Q: The target is a factor H binding protein domain-containing protein from the Acinetobacter calcoaceticus/baumannii complex, with this sequence: MPNIGTATYVGKAFDITNNGILNYDINFTNRLGSGSITGLGNTISLEQGSISGTGITSTAKQLTNTGTYSLDFYGKKAEEIAGKVIFNGKDTVGFGGTRGEITK

The starting design is an 88-residue minibinder: SKKTFPQALFEVVVDNLDKFPSGLRLTFFEILYNFAKSVKNEKEFEEKWDDTVKELEKEGKEAGIDVKKEIEELEKAFKKKIEEWKAQ

Structure prediction before any mutation:
Amino acid sequence: MPNIGTATYVGKAFDITNNGILNYDINFTNRLGSGSITGLGNTISLEQGSISGTGITSTAKQLTNTGTYSLDFYGKKAEEIAGKVIFNGKDTVGFGGTRGEITK
Amino acid sequence: SKKTFPQALFEVVVDNLDKFPSGLRLTFFEILYNFAKSVKNEKEFEEKWDDTVKELEKEGKEAGIDVKKEIEELEKAFKKKIEEWKAQ
């Protein structure tokens, strides 16, 4: 797990019908992350969360819908993330992405 | 409310991301997502699963990664979910 710098994860997101795009920003120094999923209707906001262990759990919003998302980091240098969004108690969206260059 | 068959399989995909092979998570996700949305019942699962396995193994071979164990664990997860779906 990196402990200094910032990075962006870019990838894909999926609901049962459609594909979308994941963008997720991490600050390894502050241990904070936030992002969005586009292309699955209205933008899903992945609100800021803190790195706890190997992952992040925080609030997800899409228009008036409020739910949660969770993601984990994979690889020694957090080369991948993968996670899901839960609305109304159901796993609604799955997503995955790969890390760009770490900027210090 | 009651889950559809594709929704049940989609849940297997998103709930087992930790079982995907390192370095191929997004690749596995995309292949298994397309599989899950393409099958509407257990018969179609059984008809299409072998071709999906071949696709996953091809990606593993191209990346130099043996993915057989991961595929076996995923198959078990799908079959368990199908039995649960039938019981709802």

Where do they meet?

A: Mostly on the target's strands. The binder's first helix lies against target Phe14, Ile16, Ala82 and Lys84, while its second reaches Lys12, Phe14, Tyr74, Glu80 and Gly94 through Gly96. All structures and binding changes here are computed, not measured, and reflect how a model rates each variant's interface. Each design is built on and compared with the reference, the best binder so far.

Q: Binder Asp18 only grazes target Tyr74. What does D18L do?

A: It is predicted to be severely damaging. The model cannot place the binder with confidence, a loss that so light a contact does not explain.

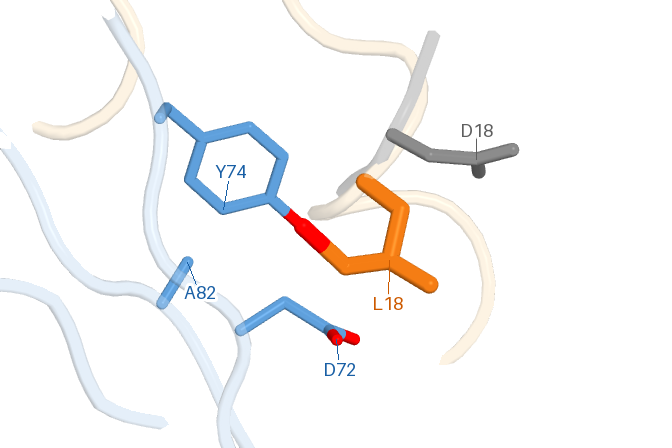
D18L is shown near Asp72, Tyr74 and Ala82, with the old side chain gray, the new one orange and target residues blue. The close-ups each come from a single predicted structure, whose polar contacts are dashed; the description keeps to bonds found in a majority of the models.

Q: Binder Arg25 rests on target Tyr74 and holds Glu80 by a salt bridge and a backbone hydrogen bond. How does R25I fare?

A: Predicted affinity is higher, so this becomes the reference. Ile25 keeps the backbone bond and packs against both target residues, which may compensate for the lost salt bridge.

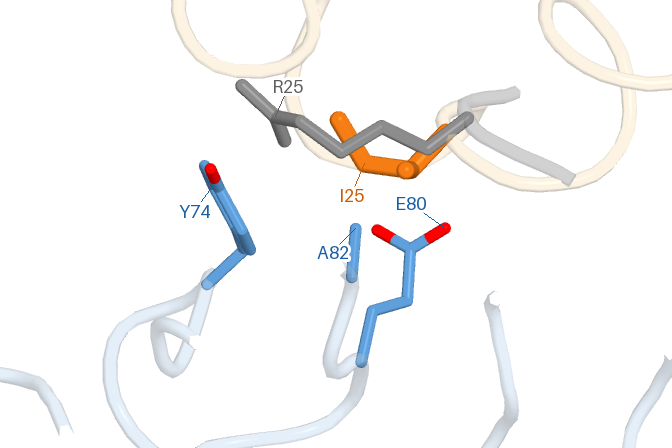
R25I is shown with target Tyr74, Glu80 and Ala82.

Q: What about F10R, where the phenylalanine covers target Phe14, Asp15 and Ile16?

A: It is predicted to bind far more weakly. Arg10 still touches Ile16, and gains a salt bridge to target Asp91 and a bond to Thr92's backbone, but leaves Phe14. Binder Pro6 and Val14 also lose packing. Polar links seem a poor substitute for covering this hydrophobic patch.

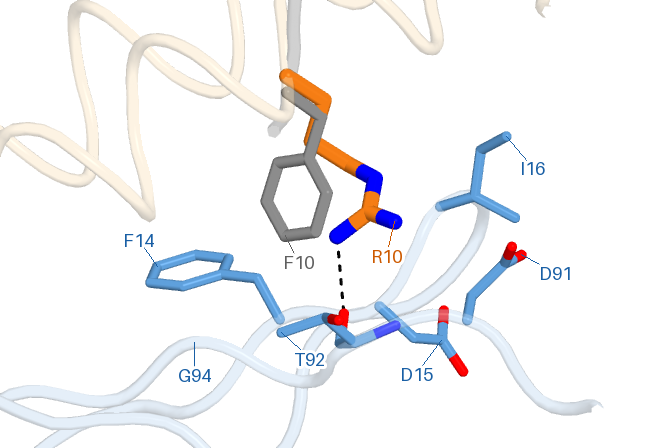
F10R is shown with target Phe14, Ile16, Asp91 and Thr92.

Q: And F10M with D18Q, changing that same ring and the aspartate beside target Tyr74?

A: The pair is less likely to bind, by the model. Met10 retains only target Phe14, and Gln18 still just brushes Tyr74. Thinner coverage is a plausible cause, though either mutation could be responsible.

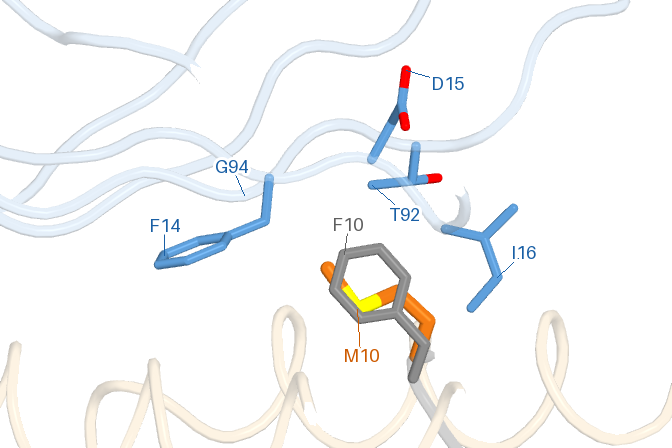
F10M is shown with target Phe14, Asp15 and Ile16.

Q: Binder Leu26 sits on target Gly96. What happens with L26F?

A: Predicted affinity is lower. Phe26 adds contact with target Lys12, but binder Val14 comes off target Gly94. The larger ring may disturb how the helices settle.

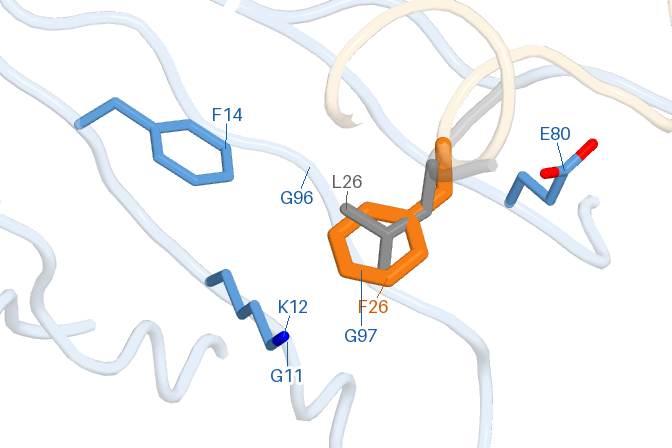
L26F is shown with target Lys12, Phe14 and Gly96.

Q: Binder Tyr33 packs against target Phe14 and Ile16, and hydrogen-bonds to Asn19 and the backbones of Asp15 and Asn18. What of Y33K?

A: It is predicted to be tolerated, with no real gain, so Tyr33 stays. Lysine keeps the same contacts, probably because it also offers a hydrocarbon stretch ending in a hydrogen-bond donor.

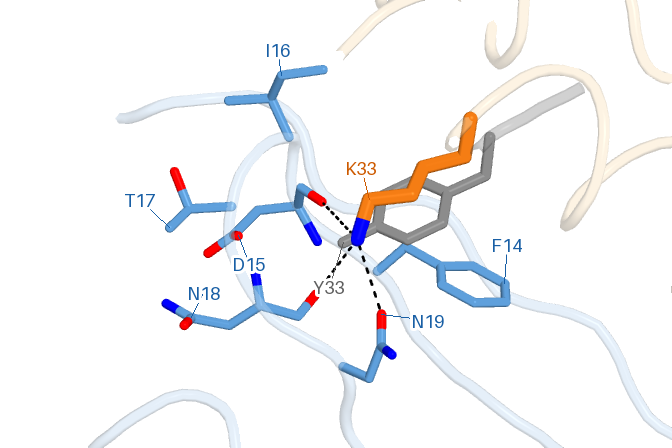
Y33K is shown with target Phe14 through Asn19.

Q: Binder Leu17 lies on target Ala82 and Gly83, and binder Phe29 on target Phe14, Gly94 and Phe95. How do L17R and F29M do together?

A: The design is predicted to bind more tightly and becomes the reference. Both new residues keep those partners, and binder Asp18 gains a hydrogen bond to target Tyr74. However, like charges approach, including binder Arg17 and target Lys84, and binder Val14 loses some packing. Flexible side chains may fit the surface better, but neither mutation can be credited alone.

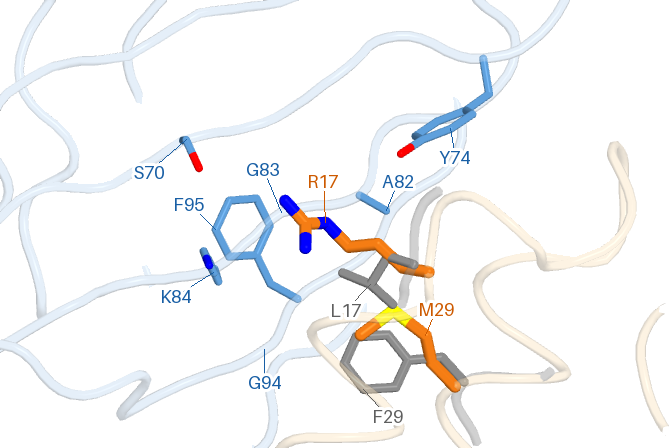
F29M and L17R are shown with target Ala82, Gly83, Lys84, Gly94 and Phe95.

Q: Binder Gln7 has only a glancing contact with target Ile16. What does Q7L bring?

A: Much lower predicted affinity. Leu7 settles against target Asp91, where a nonpolar side chain may shield the carboxylate from water without offering a hydrogen bond.

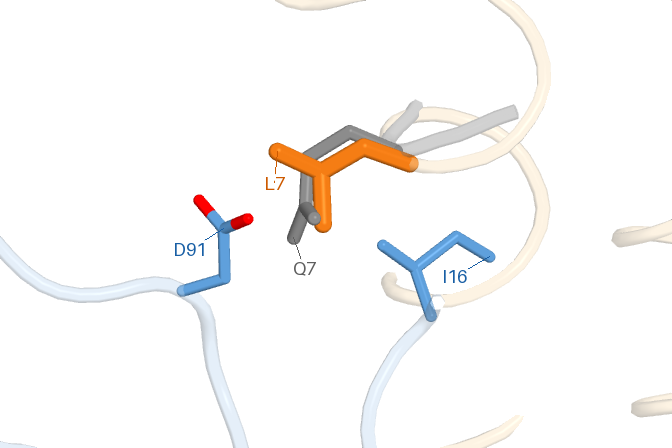
Q7L is shown with target Ile16 and Asp91.

Q: Binder Asp18 bonds to target Tyr74 near the like-charged Asp72. Binder Glu30 packs on target Phe14 and Lys12, forming a salt bridge with the lysine. What about D18N with E30L?

A: Together they are predicted to be damaging. Asn18 keeps its bond and removes the repulsion, while Leu30 keeps the packing but cannot pair with the charge. The lost salt bridge is a likely cause, though it is not isolated.

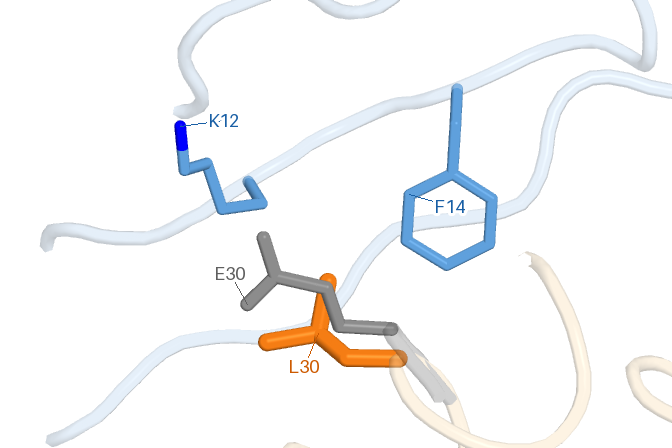
E30L is shown with target Lys12 and Phe14.

Q: Binder Val13 has no lasting target contact, while Met29 touches target Phe14, Gly94 and Phe95. How do V13I and M29F fare?

A: This design is predicted to bind more weakly. Ile13 stays off the target, and Phe29 misses target Phe95. That fits a preference for methionine, although Ile13 could also alter the binder's own packing.

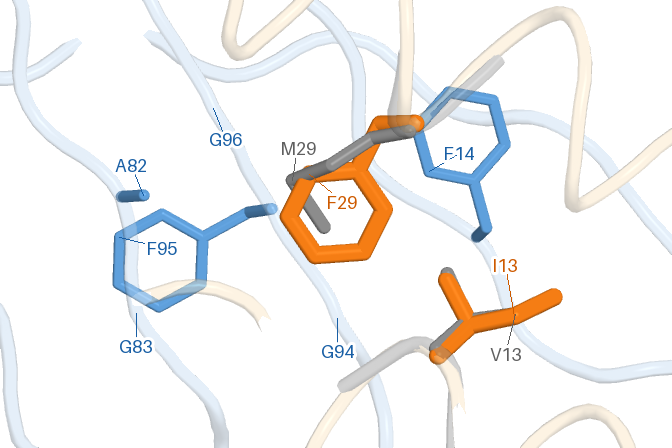
M29F and V13I are shown with target Phe14, Gly94 and Phe95.

Q: In the binder's loop, Gly23 makes a backbone hydrogen bond to target Glu80. What does G23V do?

A: It makes binding less likely, by the model. Val23 loses the bond and scarcely reaches Glu80. A branched residue may resist the backbone shape that glycine allows.

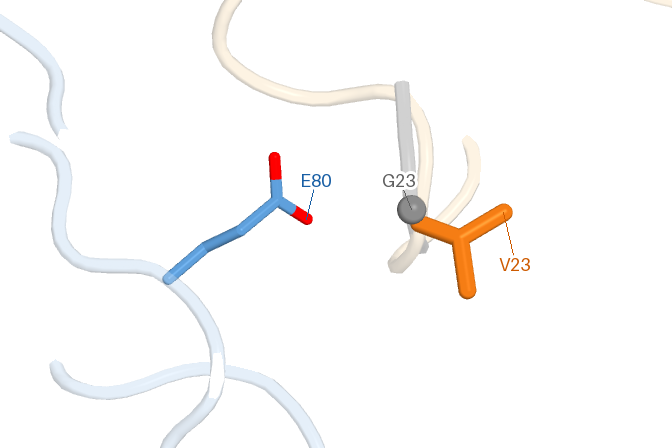
G23V is shown with target Glu80.

Q: Binder Asp15 forms a salt bridge with target Lys84 and sits near Asp91. Binder Ile25 packs on target Tyr74 and Glu80, bonding to the latter through its backbone. What about D15Y with I25W?

A: The combination is predicted to be highly damaging, and no reliable binding pose emerges. Removing the charge pair, crowding the site with tryptophan, or both could be responsible.

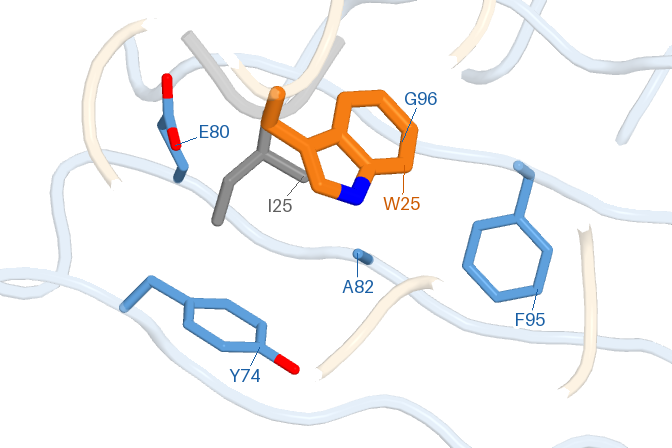
I25W is shown with target Tyr74, Glu80 and Ala82.

Q: Binder Leu26 now touches target Phe14 as well as Gly96. How does L26T compare?

A: Predicted affinity falls. Thr26 stays on Gly96 and forms backbone-mediated hydrogen bonds with target Glu80 and Gly97, but leaves Phe14. With phenylalanine also disfavored, this spot seems to suit a medium-sized hydrophobic residue.

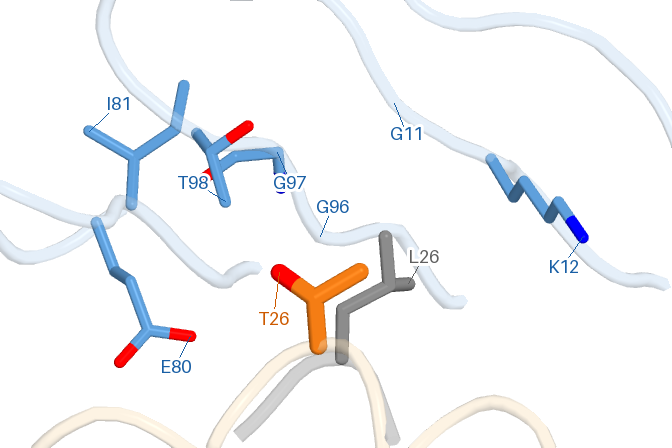
L26T is shown with target Glu80, Gly96 and Gly97.

Q: Binder Ile25 still rests on target Tyr74 and Glu80, and binder Phe78, in the fourth helix, has no steady target contact. What happens with I25R and F78L?

A: The pair is predicted to be advantageous and becomes the reference. Arg25 regains the Glu80 salt bridge while keeping isoleucine's contacts. Binder Gln7 bonds to target Asp91, and binder Val14 packs on target Thr92 and Gly94. Since isoleucine beat arginine earlier, context appears to matter. Leu78, though away from the target, might adjust the helices, but the mutations cannot be separated.

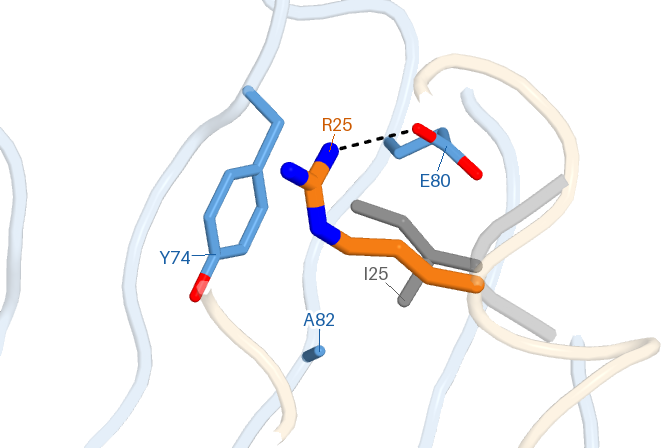
I25R is shown with target Tyr74, Glu80 and Ala82.

Q: Binder Ser22 just skims target Glu80. What about S22D?

A: Predicted affinity is about the same, and the reference stands. Asp22 brings a like charge near Glu80, perhaps screened by water.

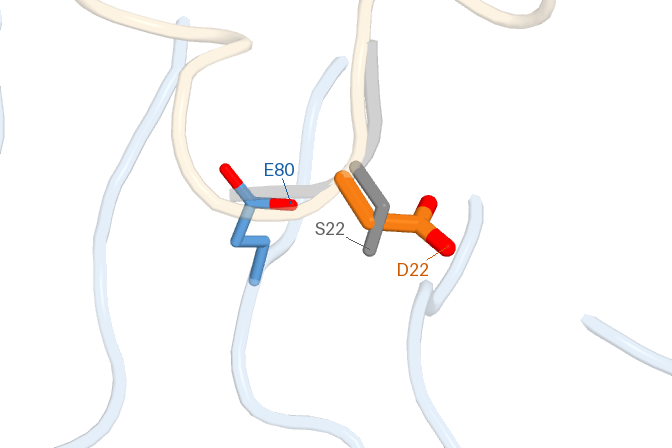
S22D is shown with target Glu80.

Q: And R17P, where the arginine lies over target Ala82 and Gly83?

A: It is predicted to be tolerated, without displacing the reference. Pro17 packs on target Tyr74 and Ala82. Binder Phe10 gains contacts while binder Pro6, Gln7 and Val14 lose some, so the changes may cancel.

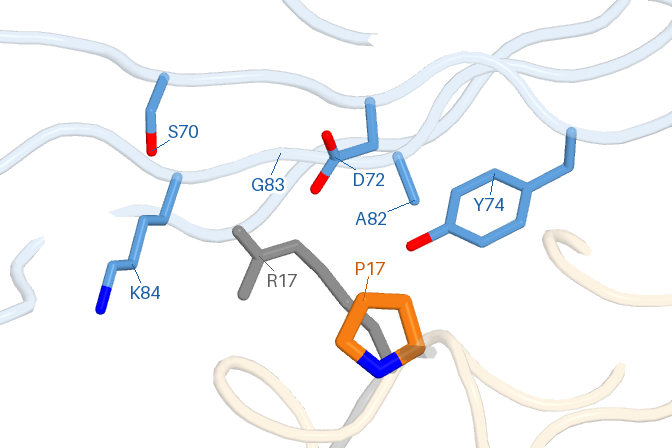
R17P is shown with target Tyr74, Ala82 and Gly83.

Q: Binder Glu11 brushes target Thr92. Binder Tyr33 covers target Phe14 through Ile16 and bonds to the backbones of Asp15 and Asn18. How do E11M and Y33N fare?

A: Predicted binding hardly changes, so neither is kept. Met11 packs on Thr92, while Asn33 retains Phe14 and bonds to target Asn19. New packing may offset the shorter side chain's losses.

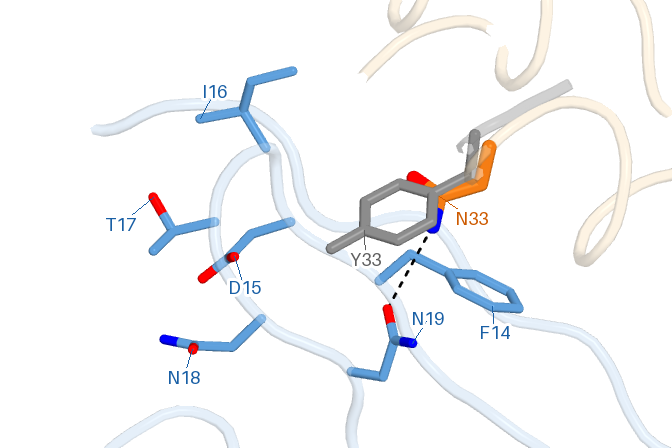
Y33N is shown with target Phe14, Asp15 and Asn19.

Q: What about Y33Q at that same tyrosine, with K40E at a loop lysine that makes no stable target contact?

A: This design is about as likely to bind, by the model, and is not adopted. Gln33 keeps target Phe14 and the backbone bonds and adds Asn19, while Glu40 stays clear. Binder residues 23 to 25 lose their backbone bonds to target Glu80, but Ser22 bonds to it instead, possibly compensating.

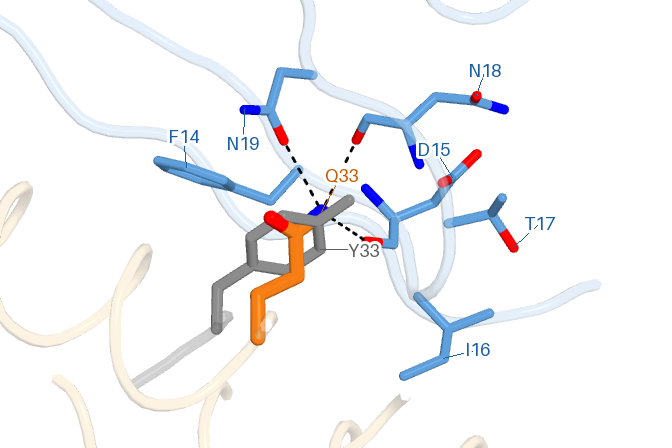
Y33Q is shown with target Phe14, Asp15, Asn18 and Asn19.

Q: Which design is best overall?

A: The one carrying L17R, F29M and F78L, with Arg25 restored. It is predicted to bind far more tightly than the start, with a confidently modelled interface: SKKTFPQALFEVVVDNRDKFPSGLRLTFMEILYNFAKSVKNEKEFEEKWDDTVKELEKEGKEAGIDVKKEIEELEKALKKKIEEWKAQ

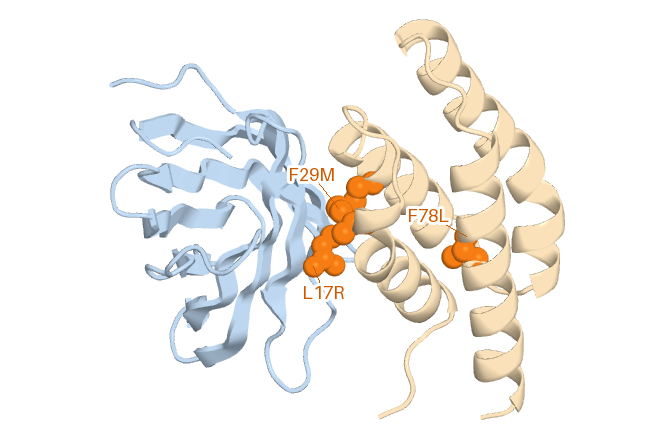
The final complex is shown with the target pale blue, the binder pale orange and side chains that differ from the start as orange spheres.

Q: So what does this target want from a binder?

A: The predictions favor hydrophobic coverage of target Phe14, Ile16 and Gly94 through Gly96, where the glycines leave the strand open to close packing. The binder supplies it with an aromatic Phe10, a medium-sized Leu26 and a flexible Met29, though methionine's advantage appears only in paired mutations.

Around that patch, they favor a polar Gln7 by target Asp91 and Gly23 beside target Glu80. Binder position 25 takes arginine or isoleucine, depending on context. Binder Asp15 and Glu30, paired with target Lys84 and Lys12, seem worth keeping, as does Asp18 near target Tyr74. Binder positions 17 and 22 look more forgiving, and 33 accepts several polar side chains that still reach target Phe14.

The predictions disfavor leucine at binder positions 7 and 18, arginine at 10, valine at 23, and a bulky ring or small polar residue at 26. New polar contacts do not appear to repay lost coverage of target Phe14.